Q: The target is a bacterial DUF559 domain-containing protein, with this sequence: MFATLLKQMFGECEREYRFHPIRRFRFDYAIPSKKIAIEQEGGAWTGGRHTRPKGYISDMEKYNLAVSMGWRVLRFTPDQMMKTETINLIKKVYDN

The starting binder is a nanobody, numbered sequentially along its chain: QVQLQESGGGLVQPGGSLRLSCAASGDLSIMNNVGWYRQAPGHQRELVAVKTSSGYTGYTESVKGRFTISRDNARKMVYLQMNSLKPEDTAVYYCNAVRVVRSGHLIGAVTYWGQGTQVTVSS

Predicted starting complex, target first:
Amino acid sequence: MFATLLKQMFGECEREYRFHPIRRFRFDYAIPSKKIAIEQEGGAWTGGRHTRPKGYISDMEKYNLAVSMGWRVLRFTPDQMMKTETINLIKKVYDN
Amino acid sequence: QVQLQESGGGLVQPGGSLRLSCAASGDLSIMNNVGWYRQAPGHQRELVAVKTSSGYTGYTESVKGRFTISRDNARKMVYLQMNSLKPEDTAVYYCNAVRVVRSGHLIGAVTYWGQGTQVTVSS
Repeated sequence: MFATLLKQMFGECEREYRFHPIRRFRFDYAIPSKKIAIEQEGGAWTGGRHTRPKGYISDMEKYNLAVSMGWRVLRFTPDQMMKTETINLIKKVYDN
Repeated sequence: QVQLQESGGGLVQPGGSLRLSCAASGDLSIMNNVGWYRQAPGHQRELVAVKTSSGYTGYTESVKGRFTISRDNARKMVYLQMNSLKPEDTAVYYCNAVRVVRSGHLIGAVTYWGQGTQVTVSS
């Protein structure tokens, strides 16, 4: 399980983490001490949940507000989540 | 590169009003978000108001209906109109601007802060 791997690597991983004091936005996964969020987006090859204009605008607003609060947001497709390059990128962001 | 400078703070009686101004030294129009935060002594800096380039405006619950954020990109200004002020609004208020940056899978920000302006609400 992805959350278990992150908890083993970094000592914490929160699921469905509510990050905004005003909006009901949540991250799929979070490392709160470092303000790192990991988002699992829909299947890229099927067009996913990214439908313009409504879906796209909502995702942009969520991430704009998250980063304004100091979060760094990493987005991956489901098939990318356990790949070595994904884990290495998360570790690179964590160490910086 | 943007520098932010707040003004308009001061001492005011409960129920009074203040208008905070924030002057930007650079192009404000490229900022995805502008906002106001506040920090009372011994407390963490907290979000007060945010305005995004997409038109969303959000306020923390304790100021909703009393405070209004606005931005004027042409004049390079961000404002916070504060009405019906209460003693619990006493804090240093900071202007904030955020440019969202994206690099592959990573979404992050370049964040700019002002130096703060003191607001004191006291009878």

A: All the structures and binding effects discussed here are computed predictions, and none has been measured.

Q: Do lysine in place of Tyr56 and tryptophan in place of Tyr59, both in CDR2, with asparagine in place of Arg102 in CDR3, make the nanobody a weaker binder?

A: Yes, it is predicted to be weaker, so the starting sequence remains the working design. Tyr56 rests against the target's Arg23, Glu61 and Leu65, Tyr59 grazes its Ile22, and Arg102 lies near its similarly charged Arg75. The mutant has no reliable pose. Losing the ring at 56 may hurt, but no single swap can be blamed.

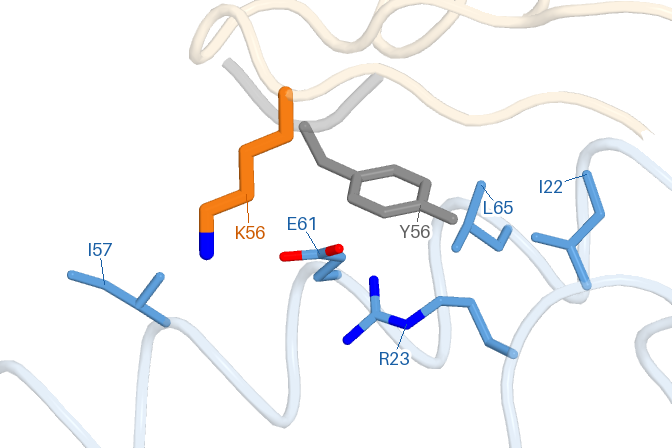
Lysine in place of Tyr56, laid onto the earlier pose, with the old side chain gray, the new one orange and target residues, including Arg23, Glu61 and Leu65, blue. These views use one predicted model apiece and draw its polar contacts as dashes; the description keeps to bonds found in a majority of the models.

Q: How does a mutant with tyrosine in place of Thr52, in CDR2, stack up against the working design?

A: Behind it in predicted binding. Thr52 only brushes the target's helical Leu65, and with tyrosine the complex cannot be modelled with confidence. The ring may need more room than this spot offers.

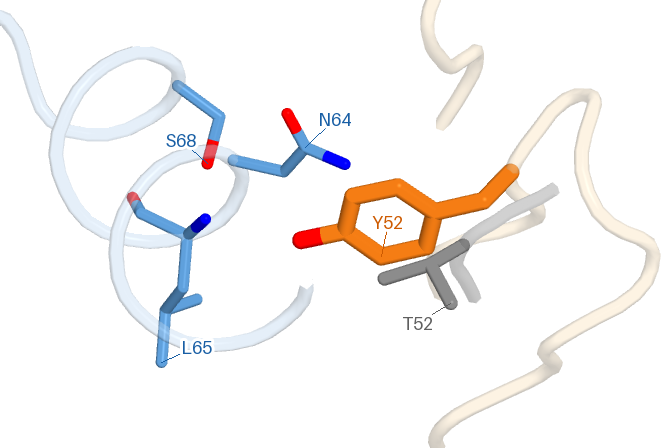
Tyrosine in place of Thr52, with target residues Asn64, Leu65 and Ser68.

Q: Where should glycine in place of Ala109, in CDR3, be ranked?

A: Above the working design in predicted binding, so it is carried forward. Alanine sits against the target's Val67, which glycine hardly reaches, but the binder's Thr52 now settles against Leu65. Removing the methyl group may let the nanobody seat itself better along that helix.

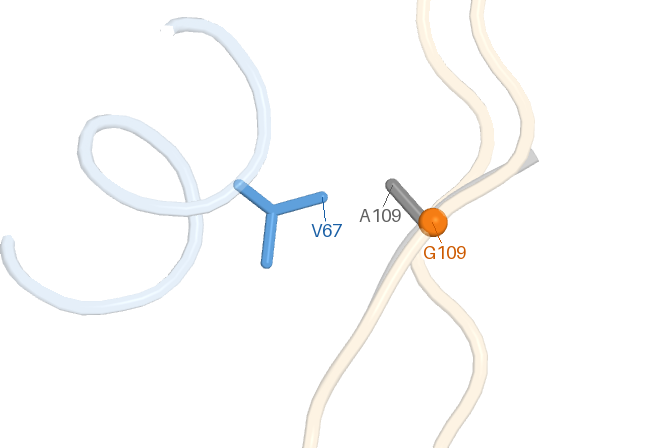
Glycine in place of Ala109, with target residue Val67.

Q: What is the net effect of tyrosine in place of that Gly109?

A: A large predicted loss in binding. Glycine's light touch on the target's Val67 gives way to no dependable pose at all. Since glycine also outranks alanine, the likely explanation is a lack of space.

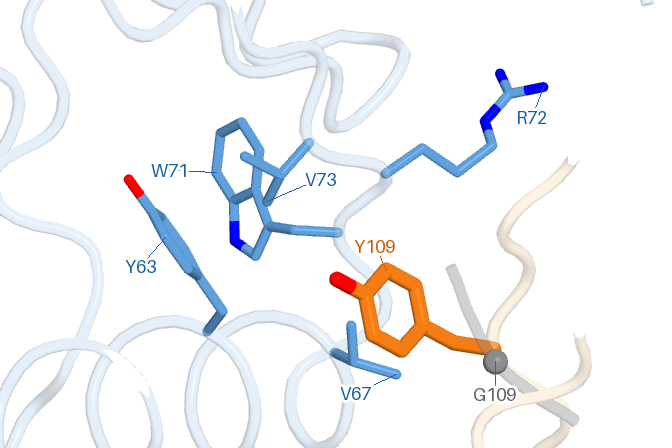
Tyrosine in place of Gly109, laid onto the earlier pose, with target residues including Tyr63, Val67 and Trp71.

Q: Does threonine in place of Ser53, in CDR2, weaken binding?

A: No, predicted binding is about unchanged, and serine stays. It only skims the target's Asn64, and threonine makes no lasting contact, so this side chain seems to contribute little.

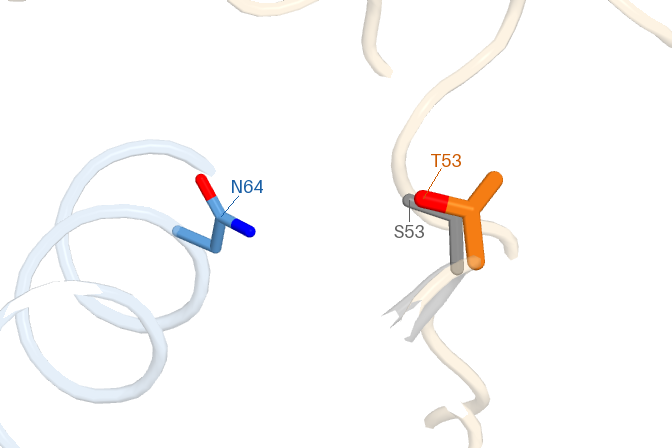
Threonine in place of Ser53, with target residue Asn64.

Q: How does alanine in place of Gly108, in CDR3, compare with the working design?

A: Roughly level in the predictions, so glycine is kept. Both lightly touch the target's Val67 and Trp71, and alanine also grazes Arg72. The methyl group apparently fits without adding useful packing.

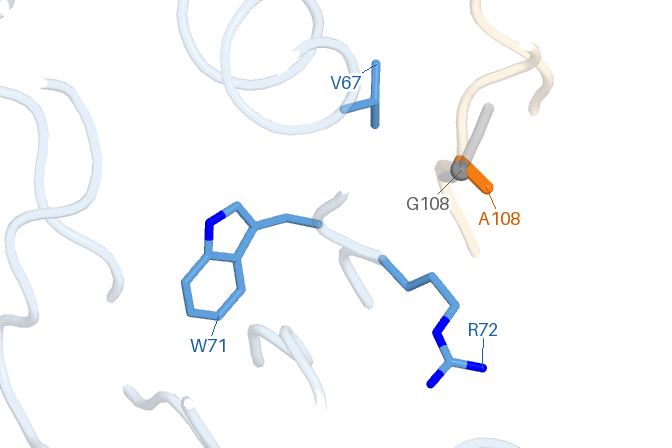
Alanine in place of Gly108, with target residues Val67, Trp71 and Arg72.

Q: How should a mutant be ranked with threonine in place of Ser54 and tryptophan in place of Tyr56 in CDR2, plus asparagine in place of His105 in CDR3?

A: Above the working design in predicted binding, and all three swaps are adopted. Where Ser54 only brushes the target's Glu61 and Asn64, Thr54 hydrogen-bonds to Glu61. Trp56 keeps tyrosine's contacts with Arg23, Glu61 and Leu65, and its larger ring also reaches Ile22. Asn105, like histidine, hydrogen-bonds to the backbone of the target's Arg75 and lies against Phe76 and Leu89. Elsewhere, the binder's Asn33 trades packing on Ser68 for a hydrogen bond to it. The new contacts could explain the gain, but the credit cannot be divided among the swaps.

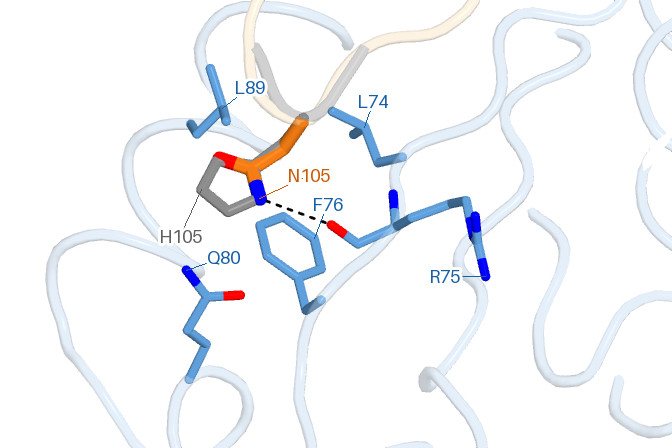
Asparagine in place of His105, with target residues including Arg75, Phe76 and Leu89.

Q: What is the net effect of isoleucine in place of Val50, in CDR2?

A: No net effect is predicted, and valine stays. Either hydrophobic side chain rests on the target's Leu65. The binder's Ser53 picks up a hydrogen bond to Asn64, with no evident benefit.

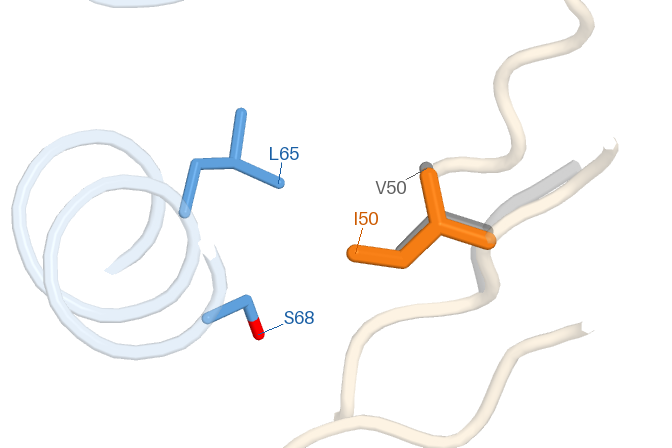
Isoleucine in place of Val50, with target residues Leu65 and Ser68.

Q: Does histidine in place of Asn33, in CDR1, make for a weaker binder?

A: Yes, far weaker by prediction. Asn33 packs against the target's Asn64 and hydrogen-bonds to both that residue's backbone and Ser68. Histidine keeps the Asn64 contacts and reaches Leu65, but loses the bond to Ser68, while the binder's Trp56 comes away from Ile22. The rigid ring may fit poorly against the helix and shift its neighbors.

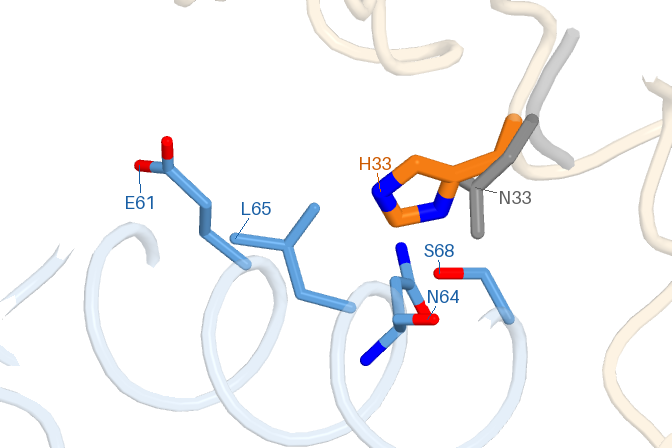
Histidine in place of Asn33, with target residues including Asn64, Leu65 and Ser68.

Q: How does methionine in place of Thr54 stack up?

A: About even in predicted binding, so threonine remains. Methionine gives up the hydrogen bond to the target's Glu61 and lies across Ile57, Met60 and Glu61, while the binder's Thr52 forms its own bond to Glu61. These gains may offset the loss.

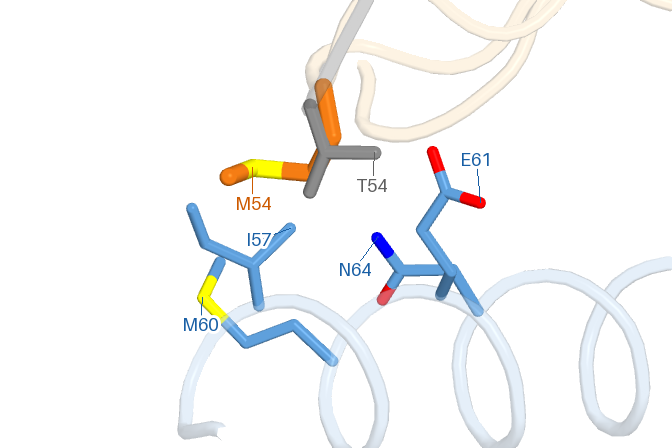
Methionine in place of Thr54, with target residues including Ile57, Met60 and Glu61.

Q: Where does aspartate in place of Leu106, in CDR3, rank?

A: Below the working design in predicted binding. Leucine covers the target's strand residues Arg72 and Leu74, along with helical Val93. Aspartate still meets the first two and forms a salt bridge with Arg72, but no longer reaches Val93. The binder's Asn105 also loses Leu89, though Ile107 gains packing on Val73. The salt bridge probably cannot repay the cost of putting a charge on a largely hydrophobic patch.

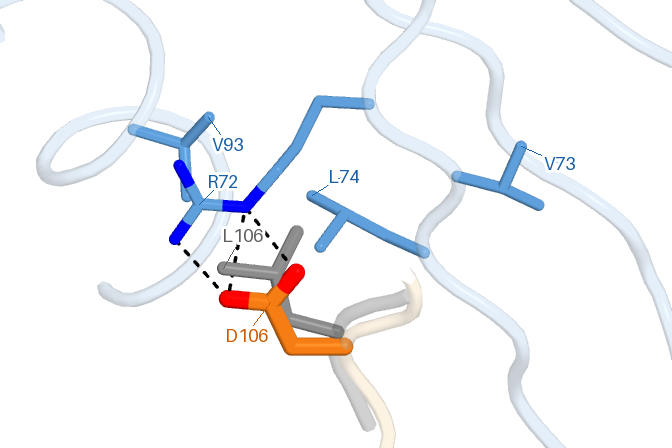
Aspartate in place of Leu106, with target residues including Arg72, Leu74 and Val93.

Q: What net effect does leucine in place of Thr54 have?

A: Essentially none on predicted binding, and the swap is not kept. Leucine replaces the hydrogen bond to the target's Glu61 with packing against Met60 and Glu61. As with methionine, nonpolar contact seems a fair exchange for that bond.

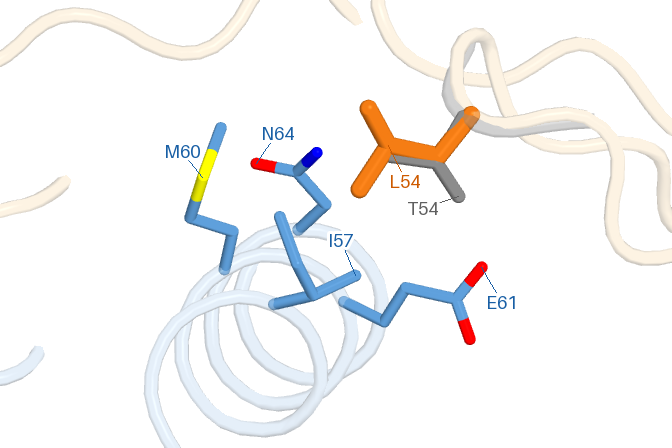
Leucine in place of Thr54, with target residues including Met60 and Glu61.

Q: Does glutamate in place of Thr54 weaken binding?

A: Yes, the mutant is expected to bind less well. Threonine's hydrogen bond to the target's Glu61 is replaced by two negative charges pressed close together. Glutamate does hydrogen-bond to Asn64, and the binder's Asn105 to Gln80, but repulsion probably outweighs both. Charge is a likelier cause than size, since methionine and leucine are tolerated.

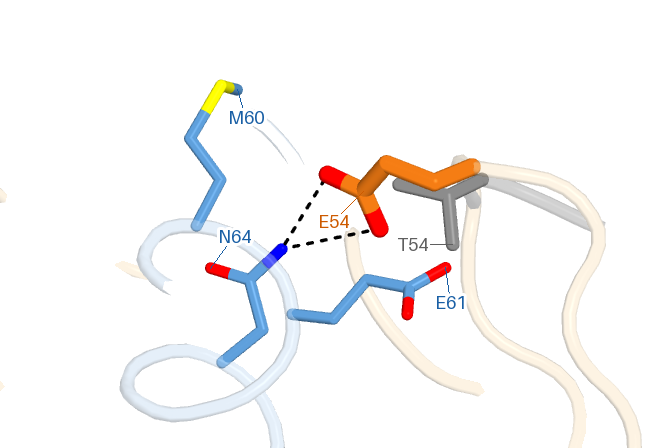
Glutamate in place of Thr54, with target residues Met60, Glu61 and Asn64.

Q: How does a mutant compare that has isoleucine in place of Thr54 and leucine in place of Gly58 in CDR2, with arginine in place of Gly109 in CDR3?

A: Far behind the working design in predicted binding. Thr54 bonds to the target's Glu61, Gly58 grazes Ile22 and Gly109 grazes Val67, whereas the mutant yields no trustworthy pose. Crowding at 109 would agree with the tyrosine result, but the other swaps may contribute.

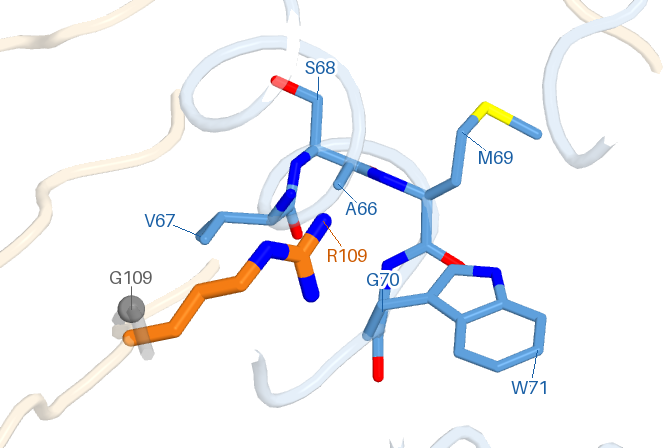
Arginine in place of Gly109, laid onto the earlier pose, with target residues including Val67, Ser68 and Trp71.

Q: What rank goes to arginine in place of Asn32 in CDR1, combined with aspartate in place of both Asn105 and Gly108 in CDR3?

A: Far below the working design, as computed. Asn32 just touches the target's Asn64, Asn105 bonds to the Arg75 backbone beside Phe76 and Leu89, and Gly108 skims Val67 and Trp71. The mutant's contacts cannot be predicted reliably. Both aspartates would bring charge near hydrophobic residues, which may be costly, though none of these swaps is seen alone.

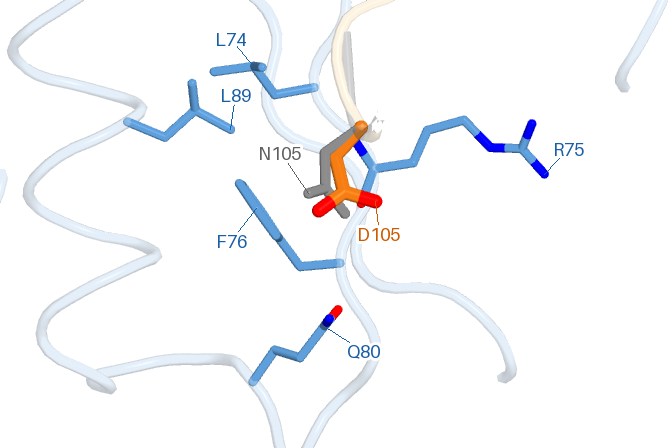
Aspartate in place of Asn105, with target residues including Arg75, Phe76 and Leu89.

Q: What is the net effect of isoleucine in place of Asn33?

A: A net gain in predicted binding, making this mutant the working design. Isoleucine loses asparagine's hydrogen bonds to the target's Asn64 backbone and Ser68, and simply packs against both residues. Histidine keeps one of those bonds yet fares far worse, so a snug fit against the helix seems to matter more here than hydrogen bonding.

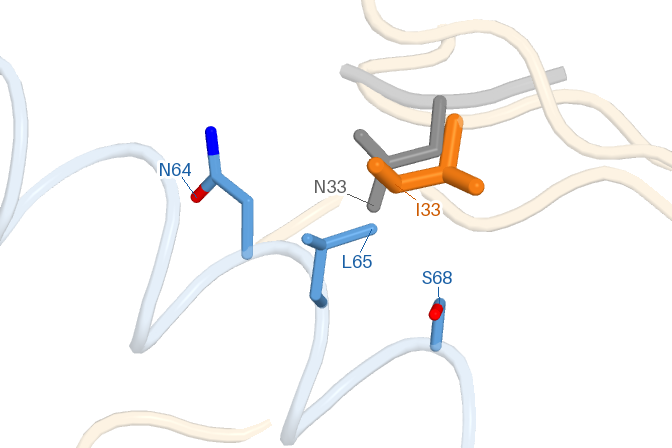
Isoleucine in place of Asn33, with target residues Asn64, Leu65 and Ser68.

Q: Does histidine in place of Val98, in CDR3, make the binder weaker?

A: No, modelled binding is much the same, and valine is retained. Valine contacts the target's Val67 and Ser68, and histidine only Ser68, so the Val67 contact appears dispensable at this position.

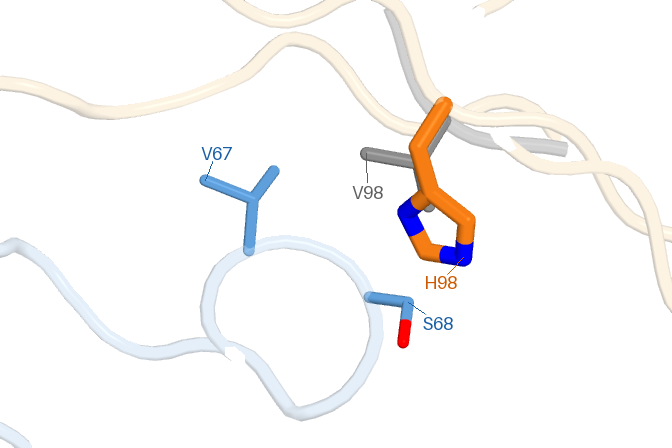
Histidine in place of Val98, with target residues Val67 and Ser68.

Q: How does isoleucine in place of Val100, also in CDR3, stack up?

A: Behind the working design in predicted binding. Both side chains rest on the target's Asn64 and Val67, so the contacts do not explain the drop.

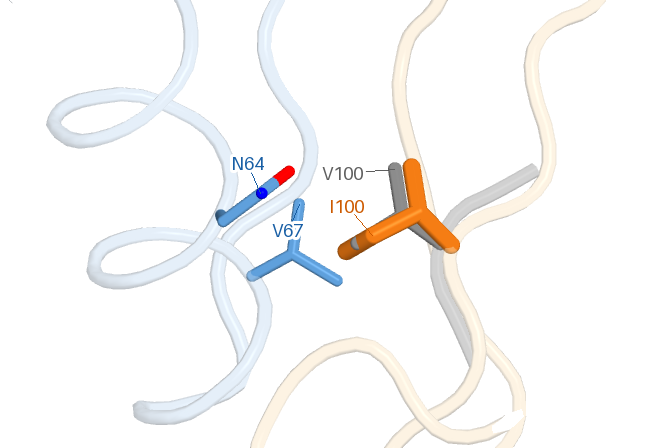
Isoleucine in place of Val100, with target residues Asn64 and Val67.

Q: Which design comes out best overall?

A: The one carrying Ile33, Thr54, Trp56, Asn105 and Gly109. It has a confidently modelled interface and is predicted to bind far better than the starting nanobody.

Its sequence is: QVQLQESGGGLVQPGGSLRLSCAASGDLSIMNIVGWYRQAPGHQRELVAVKTSTGWTGYTESVKGRFTISRDNARKMVYLQMNSLKPEDTAVYYCNAVRVVRSGNLIGGVTYWGQGTQVTVSS

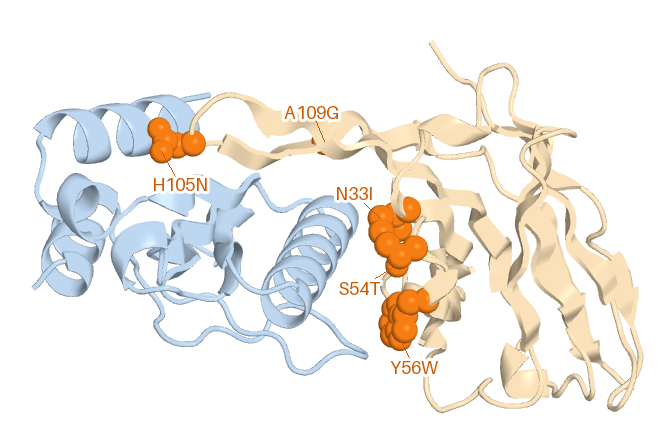
The whole final complex, with the target pale blue, the binder pale orange and the side chains that differ from the start as orange spheres.

Q: What does this target want from a binder?

A: The predictions favor close, mostly nonpolar packing along the target's helix from Glu61 to Ser68. On the binder, that means isoleucine at 33, valine at 100, a compact residue such as threonine at 52 and glycine at 109. Position 54, facing the target's Glu61, accepts uncharged threonine, methionine or leucine. An aromatic ring at 56, tryptophan in the best design, spans the helix and the loop holding Ile22 and Arg23, where the binder's framework Leu47 also touches.

The other anchor is CDR3, whose residues 105 and 107 pair backbone to backbone with the target's strand at Arg75 and Val73. Asparagine at 105 and isoleucine at 107 provide packing there, and the predictions favor hydrophobic leucine at 106, over the target's Leu74 and Val93.

They disfavor bulky rings at binder positions 33, 52 and 109, even one extra carbon at 100, and negative charge at 54 or 106, even where it brings a new hydrogen bond or salt bridge.